# Fitting a nanobody to a folate-pathway kinase

An arginine in a target loop sits at the centre of this site, where the starting nanobody meets it with a salt bridge, backbone hydrogen bonds and side-chain packing. The target is 2-amino-4-hydroxy-6-hydroxymethyldihydropteridine pyrophosphokinase from Marinifilaceae. All structures here are computer models, and all effects on binding are predicted from them rather than measured.

Target: MAKVIFLIGGNLGDREQILKDSANYLEKDIGKVNQCSSIYETEPWGFEHELNFLNQVLAIETKLSPLEVLERTQSIEKIMGRIRKKNRYSERTIDIDILFYDSQIYHSDHLEIPHPRIQERMFALMPMNEILPDLVHPILNKTINELFNECQDKLEVKRFV

Starting nanobody: QVQLQESGGGLVQPGGSLRLSCSASGSIFSIGNMGWYRQALGKQRELVANIIGGYGNYYIDSVKGRFTISRDNAKNMVYLQMNSLKPEDTAVYFCNAMVDGPPKSLGYRRYWGQGTQVTVSS

Modelled complex:
Amino acid sequence: MAKVIFLIGGNLGDREQILKDSANYLEKDIGKVNQCSSIYETEPWGFEHELNFLNQVLAIETKLSPLEVLERTQSIEKIMGRIRKKNRYSERTIDIDILFYDSQIYHSDHLEIPHPRIQERMFALMPMNEILPDLVHPILNKTINELFNECQDKLEVKRFV
Amino acid sequence: QVQLQESGGGLVQPGGSLRLSCSASGSIFSIGNMGWYRQALGKQRELVANIIGGYGNYYIDSVKGRFTISRDNAKNMVYLQMNSLKPEDTAVYFCNAMVDGPPKSLGYRRYWGQGTQVTVSS
């Protein structure tokens, strides 16, 4: 069994229900959800008319390999209405990102674990810090709490209530 | 678009040294991480070293202490100093640059150079 950490997020439609549905699909297709952060809200990027993003971190135990996990997340995104492959490609109902797979360092043309941008975004670090503050990043050799405290991302992230 | 050009490869004796260079051009303002990968004949491309801005440098175990990655931001250059070279370091070495994806997501794209051959043999 491996422990996989996901970030799920979206800014379209009934965002809270979409996160709940995503978690249910992940549990059905990938493995048992052992930990679930609060939902966090991020202010809009720049000058735009879109809804704020909601993000949530899930910890899931699985028997699937990293590539099998990736394939399942892509399938779930498609099912949940990832809108465009070939037209005006600009909007998605849900994003599912793989942040960690145990303490593995995995690099292929299609998948990079740990996700190379975790340390750069407060919307990933804040929910991770809530449930996994002591998790050690195997490349950066810092805990999530240390990365959270060092993060330079100026976008405001608040617990969604 | 980012374009990458590697140089500095060649043939060297075991125990020798080489310095690889990579220049970046195009939309260089959007480059986040840069690094080096290598691909030996018949093998998959593997990470060698990355510069992870603000967090230091990462090296795979087989090159730690022998290879040093560095970046000159003013010139948009990244370098790989390779010392104490071994026959198993023989590969095509590729420069790589990461560019961030759309806002509010963790998306990213990696751009690659054409590669430069490094051959270590007596």
């Amino acid at each position: 069994m491996a422990k996989v950490i996901f970030l799920i997020g979206g800014n379209l439609g009934d965002r809270e229900q979409i996160l709940k549905d995503s978690a249910n699909y992940l549990e059905k297709d990938i493995g048992k959800v052992n930990q679930c952060s609060s939902i966090y809200e991020t202010e809009p990027w720049g000058f735009e008319h879109e809804l704020n993003f909601l993000n949530q971190v899930l910890a899931i135990e699985t028997k699937l390999s990293p590539l099998e996990v990736l394939e399942r997340t892509q399938s779930i995104e498609k099912i949940m209405g990832r809108i465009r492959k070939k037209n005006r490609y600009s909007e998605r109902t849900i994003d599912i990102d793989i942040l960690f797979y145990d303490s593995q360092i995995y690099h292929s043309d299609h998948l990079e674990i740990p996700h190379p941008r975790i340390q750069e975004r407060m919307f990933a670090l804040m929910p991770m810090n809530e449930i996994l503050p002591d998790l050690v990043h195997p490349i950066l050799n810092k805990t999530i709490n240390e990365l959270f405290n060092e993060c330079q991302d100026k976008l405001e992230v608040k617990r969604f209530v | 678009q980012v374009q990458l050009q590697e140089s500095g490869g060649g043939l060297v004796q075991p125990g020798g040294s080489l310095r690889l260079s990579c220049s970046a051009s195009g939309s260089i303002f959007s480059i986040g991480n840069m690094g080096w990968y290598r691909q030996a004949l018949g093998k998959q491309r593997e990470l060698v070293a990355n510069i992870i801005g603000g967090y230091g440098n990462y090296y795979i175990d087989s090159v730690k202490g022998r290879f040093t990655i560095s970046r000159d931001n003013a010139k948009n250059m990244v370098y790989l100093q390779m010392n104490s070279l071994k026959p198993e370091d023989t590969a095509v070495y590729f420069c790589n640059a990461m560019v961030d994806g759309p806002p509010k997501s963790l998306g990213y794209r990696r751009y690659w150079g054409q590669g430069t051959q490094v051959t270590v043999s007596s």

Numbering runs sequentially along each chain, without an antibody scheme, making that target arginine R117. Each variant is built on and compared with the template, the best design so far.

## The tip of CDR3

Q: What does P103F do at the tip of the binder's CDR3?

A: It is predicted to diminish binding sharply. The proline rests against target W45, whereas the phenylalanine variant cannot be placed reliably. An aromatic ring might seem a good partner for tryptophan, but the loop may depend on proline's small size or rigid backbone.

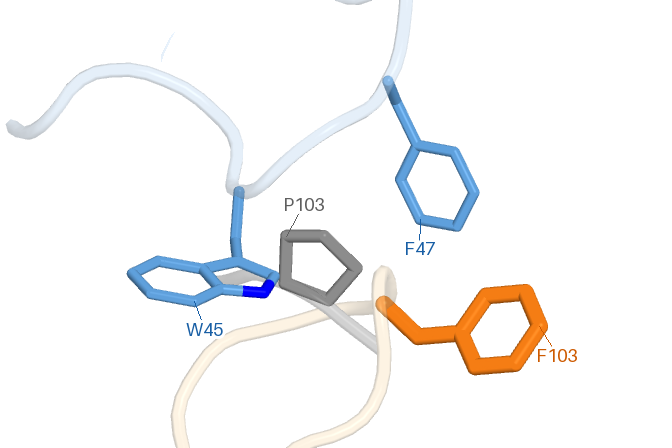
P103F near target W45 and F47, with the old side chain gray, the new one orange and target residues blue. In every panel, a dashed line is a polar contact in that particular model; some don't hold up in repeat predictions, and the text doesn't count them.

Q: How does L106P fare, further along the loop?

A: Predicted binding is greatly diminished, and no dependable pose emerges. The leucine occupies a pocket lined by target L7, D97, H115, R117, R121 and F123, with a backbone hydrogen bond to H115. Proline has less reach and no backbone NH, so it probably suits this arrangement poorly.

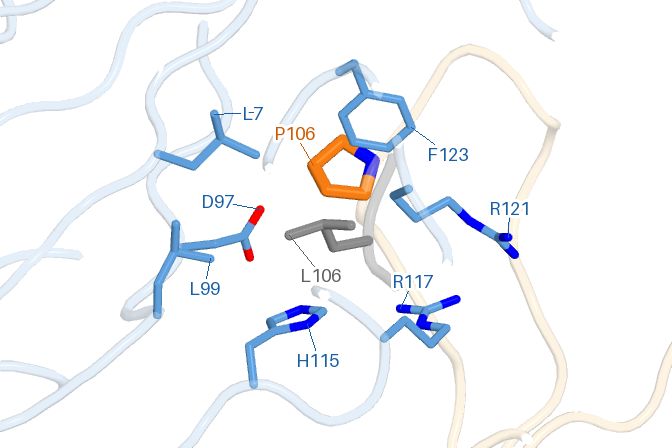
L106P among target L7, D97, H115, R117, R121 and F123.

Q: What if the flanking residues become aromatic, with S105F and G107Y?

A: The pair is predicted to diminish binding. Both original residues hydrogen-bond to target R117 through their backbones. Afterwards, F105 leans on target F53 and Y107 bonds to target D95. These new contacts apparently do not compensate for releasing the arginine.

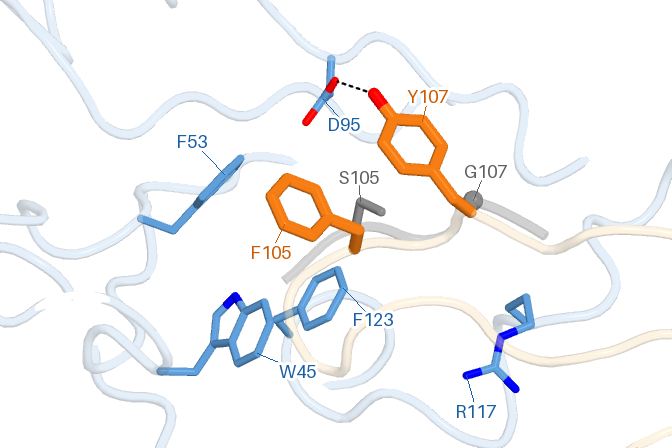
S105F and G107Y with target F53, D95 and R117.

## CDR2 and the pocket

Q: What comes of combining I52V in CDR2 with S105Y?

A: This is predicted to diminish binding severely. In the template, I52 touches target L140 and the S105 backbone bonds to target R117. The variant has no trustworthy pose, so contacts cannot tell us which change is responsible.

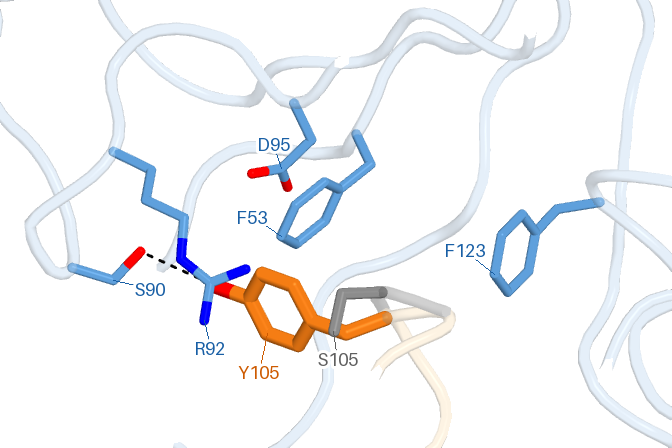
S105Y near target F53, R92, D95 and F123.

Q: And if I52V comes with G107I?

A: Binding is predicted to diminish. The shorter valine still reaches target L140, but I107 loses glycine's backbone bond to target R117 and finds no lasting partner. Binder S105 gains a backbone bond to target R121. Both substitutions at binder position 107 lose the same bond, suggesting that glycine suits this spot, though neither is tested alone.

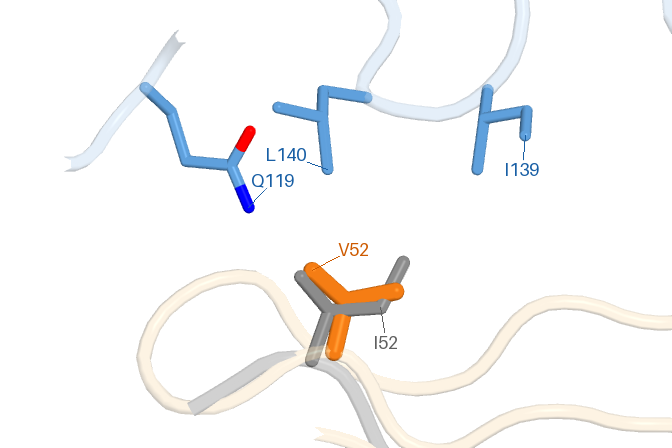
I52V beside target Q119, I139 and L140.

Q: What happens when Y55E and Y58V replace two CDR2 tyrosines?

A: Together they diminish predicted binding. Y55 lies against target Q119, L140 and L147 and bonds to the Q119 backbone, while glutamate only grazes L140. V58 keeps target I139 but loses I105, and binder I52 shifts from target L140 to I139. This largely hydrophobic patch probably prefers broad rings to a charge or a short branch.

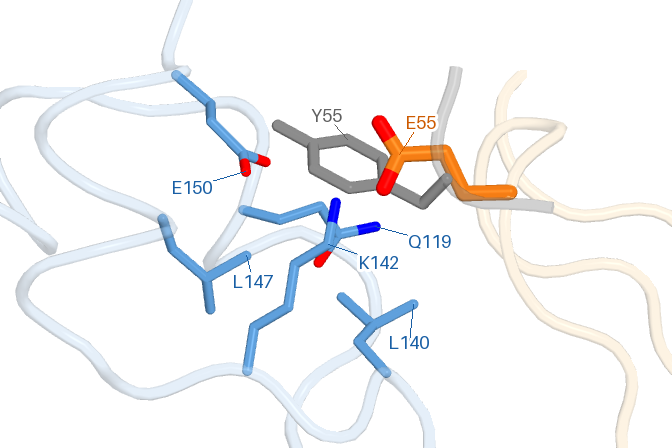
Y55E with target Q119, L140, K142 and L147.

Q: Back in CDR3, what is the effect of L106M?

A: It is predicted to boost binding, and this variant becomes the template. Methionine keeps leucine's pocket contacts and the backbone bond to target H115, and also reaches target I118 and A124. Its longer, flexible chain plausibly fills the pocket more completely. Nearby, binder Y108 gains a hydrogen bond to target E112, and the S105 backbone switches from target R117 to R121.

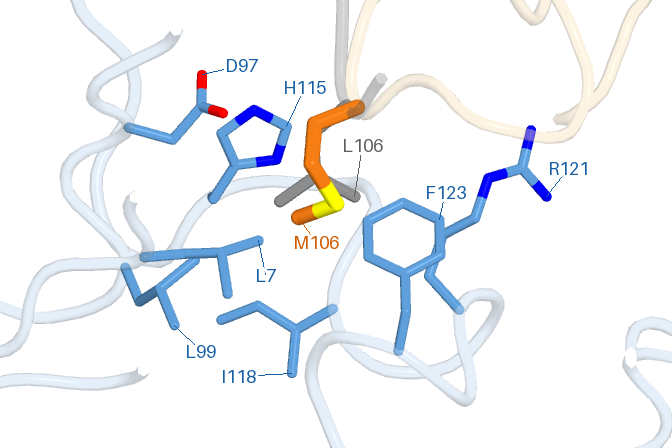
L106M among target L7, D97, H115, I118, R121 and F123.

## Around the rim

Q: How do the conservative changes Y58F in CDR2 and R110K in CDR3 fare?

A: They are predicted to diminish binding. F58 still covers target I105 and I139, while K110 keeps the salt bridge to target E112 and adds a bond to the backbone of target S108. Those contacts do not explain the decline. The cause may be indirect: binder Y108 loses its bond to target E112, and binder M98 trades contact with target R117 for E112.

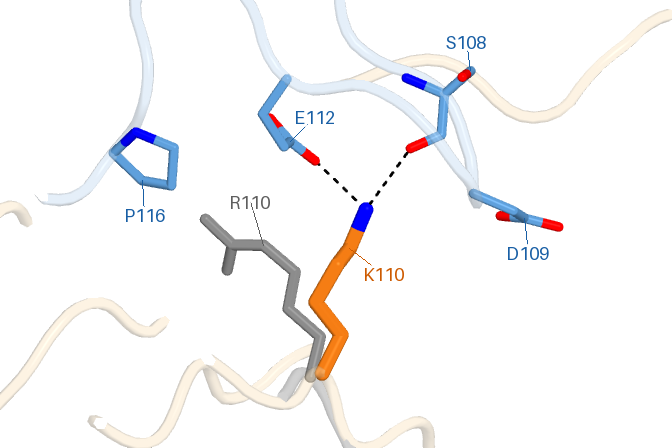
R110K near target S108, D109, E112 and P116.

Q: What about G54V in CDR2 together with K104H in CDR3?

A: The combination is predicted to boost binding, and both changes enter the template. Neither glycine nor valine at position 54 holds a steady target contact. H104 lies against target W45 and F53, as lysine does, but gives up the bond to the target E43 backbone. Binder Y55 gains contact with target K142. Histidine's ring may suit its aromatic neighbours, or valine may steady CDR2; the variant cannot separate these possibilities.

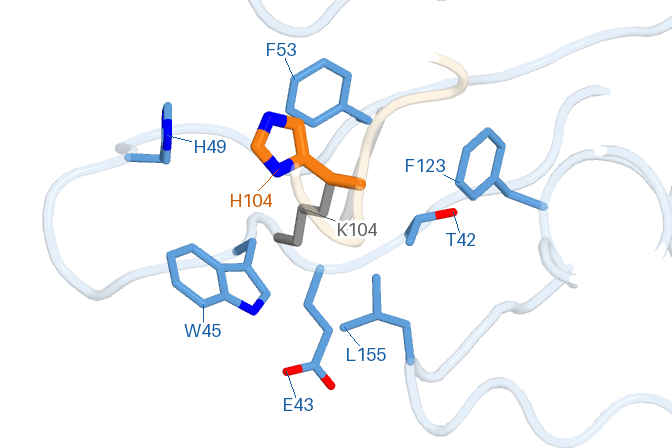
K104H with target E43, W45 and F53.

Q: What follows from G32S in CDR1 and I52Y in CDR2?

A: Predicted binding gets a boost, and both are carried forward. Where glycine has no stable partner, S32 hydrogen-bonds to target E120. Y52 spans target I139 as well as L140. Binder Y55 exchanges packing against target K142 for a backbone hydrogen bond to it, and also bonds to the target Q152 backbone.

In the framework, Y37 loses a bond to target E112 and R45 its salt bridge to target D109. The new bonds and wider hydrophobic cover seem to outweigh these losses, though neither change can take sole credit.

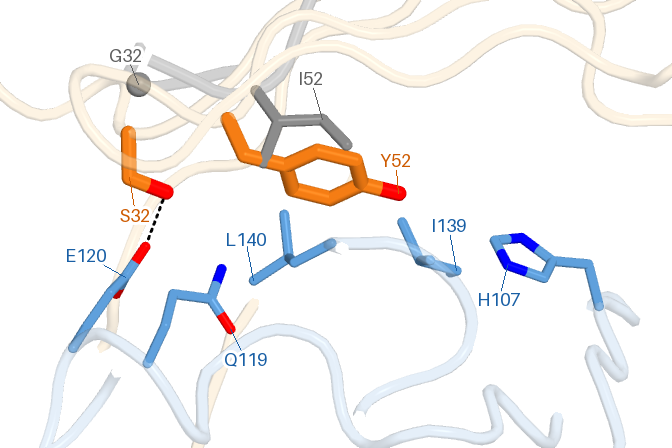
I52Y and G32S with target Q119, E120, I139 and L140.

Q: Suppose glycine enters both CDR2 and CDR3, as Y55G and P102G?

A: That is predicted to diminish binding steeply. G55 scarcely reaches target L140, and the tyrosine's contacts with target Q119, K142 and Q152 disappear. P102 only brushes target R117 and R121; G102 makes a backbone bond to R121, while binder P103 loses its own. New polar contacts, including a salt bridge from binder D100 to target R121, do not rescue the variant. Lost packing and looser loops are both plausible costs.

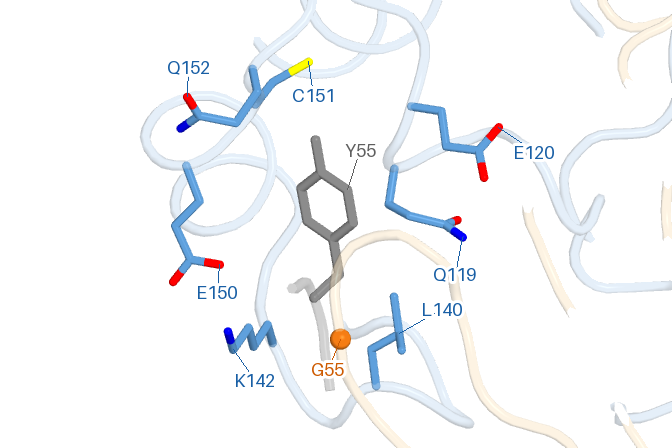
Y55G with target Q119, L140, K142 and Q152.

## The arginine loop and its neighbours

Q: How does CDR3 respond to M98W and D100Y?

A: Binding is predicted to diminish greatly, with no reliable placement of the nanobody. In the template, M98 rests on target P116 and R117, and D100 forms a salt bridge with R117. Tyrosine would remove the aspartate's likely repulsion from target E120, but it also removes that bridge, and two large rings may crowd the loop.

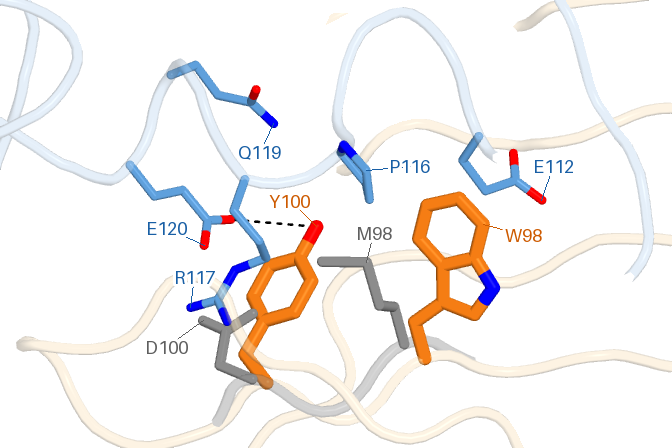
D100Y and M98W near target P116, R117 and E120.

Q: What does G101W do on its own?

A: It diminishes predicted binding. Tryptophan, like glycine, merely skims target R117, so its bulk adds little. Binder V54 and Y55 gain contact with target Q152 and E120 respectively, but P103 loses its backbone bond to target R121 and H104 leaves target F53. The change probably disturbs the CDR3 tip.

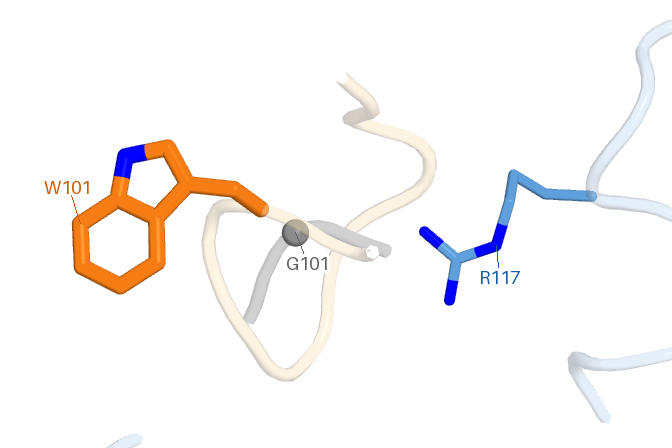
G101W beside target R117.

Q: Where do P103L and Y108R, both in CDR3, lead?

A: They are predicted to diminish binding heavily, leaving the pose uncertain. The template's P103 bonds through its backbone to target R121, and Y108 lies across target H115, P116 and R117. Arginine would replace that aromatic surface with a positive charge near another arginine, while leucine may loosen the tip.

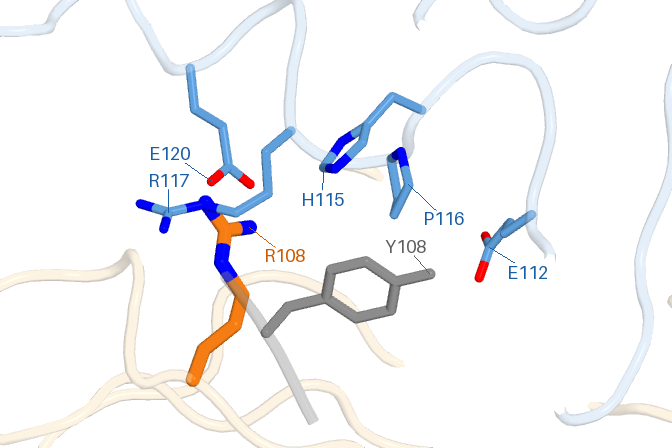
Y108R, with the variant laid onto the template's pose, near target E112, H115, P116 and R117.

Q: What is the result of M98V with P103E?

A: Predicted binding is much diminished. Valine loses methionine's hold on target P116 and R117, presumably because it is too short. E103 touches target W45 but lacks proline's backbone bond to target R121, and binder Y37 gains packing against target H107. Every variant replacing P103 suffers a large predicted loss, although only P103F isolates the position.

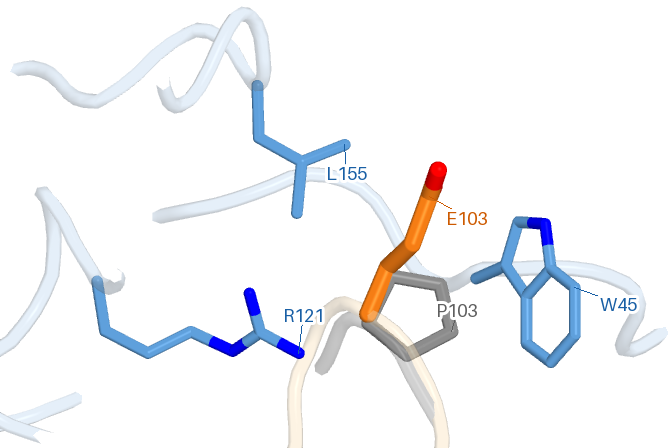
P103E with target W45, R121 and L155.

Q: How do S32Y in CDR1 and Y55F in CDR2 work out?

A: The pair is predicted to diminish binding. Y32 keeps serine's bond to target E120, packs against it and adds a bond to target Q119. F55 contacts target Q119, L140, K142 and L147, but the hydrogen bonds to K142 and Q152 are gone. Among other shifts, binder G107 loses its backbone bond to target R117. The extra packing may be a poor exchange for those bonds.

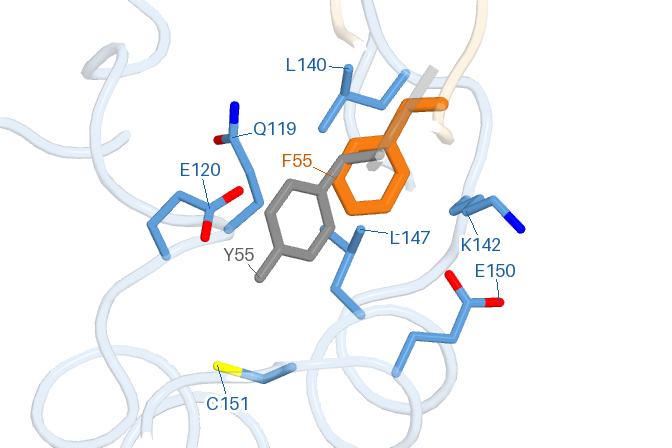
Y55F among target Q119, L140, K142 and L147.

## The whole interface

The best design carries G32S, I52Y, G54V, K104H and L106M, which together are predicted to boost binding greatly over the start, with a confidently modelled interface.

Final nanobody: QVQLQESGGGLVQPGGSLRLSCSASGSIFSISNMGWYRQALGKQRELVANIYGVYGNYYIDSVKGRFTISRDNAKNMVYLQMNSLKPEDTAVYFCNAMVDGPPHSMGYRRYWGQGTQVTVSS

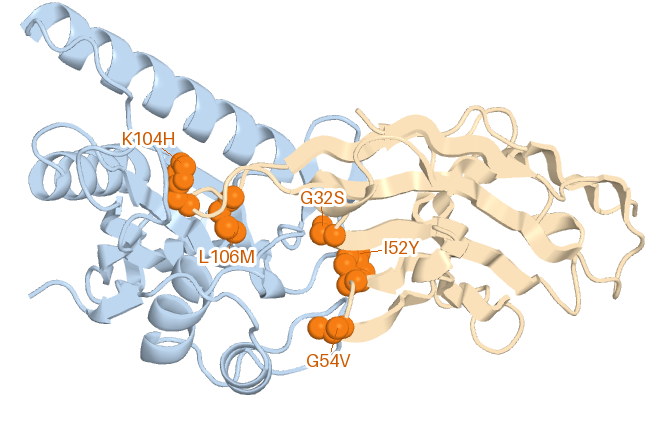
The final complex, with the target pale blue, the binder pale orange and side chains that differ from the start as orange spheres.

In CDR3, the predictions favor a long, flexible hydrophobic side chain at binder position 106, filling the pocket around target L7, I118 and F123. Around it they favor proline at 103, glycine at 101, and small residues at 105 and 107 whose backbones can bond to target R117. Binder M98 and Y108 pack against that arginine, and D100 supplies its countercharge.

In CDR2, they favor tyrosines at 52, 55 and 58 over the patch formed by target I105, I139 and L140. At the edges, binder S32 offers a small hydrogen-bond donor to target E120, R110 pairs with target E112, and the H104 ring meets target F53. Most of these preferences rest on paired changes, so they are less certain than those at binder positions 101, 103 and 106.

The predictions argue against bulky replacements for the small CDR3 residues, proline in the pocket, stripping rings from CDR2, and trading the hold on target R117 for new contacts elsewhere.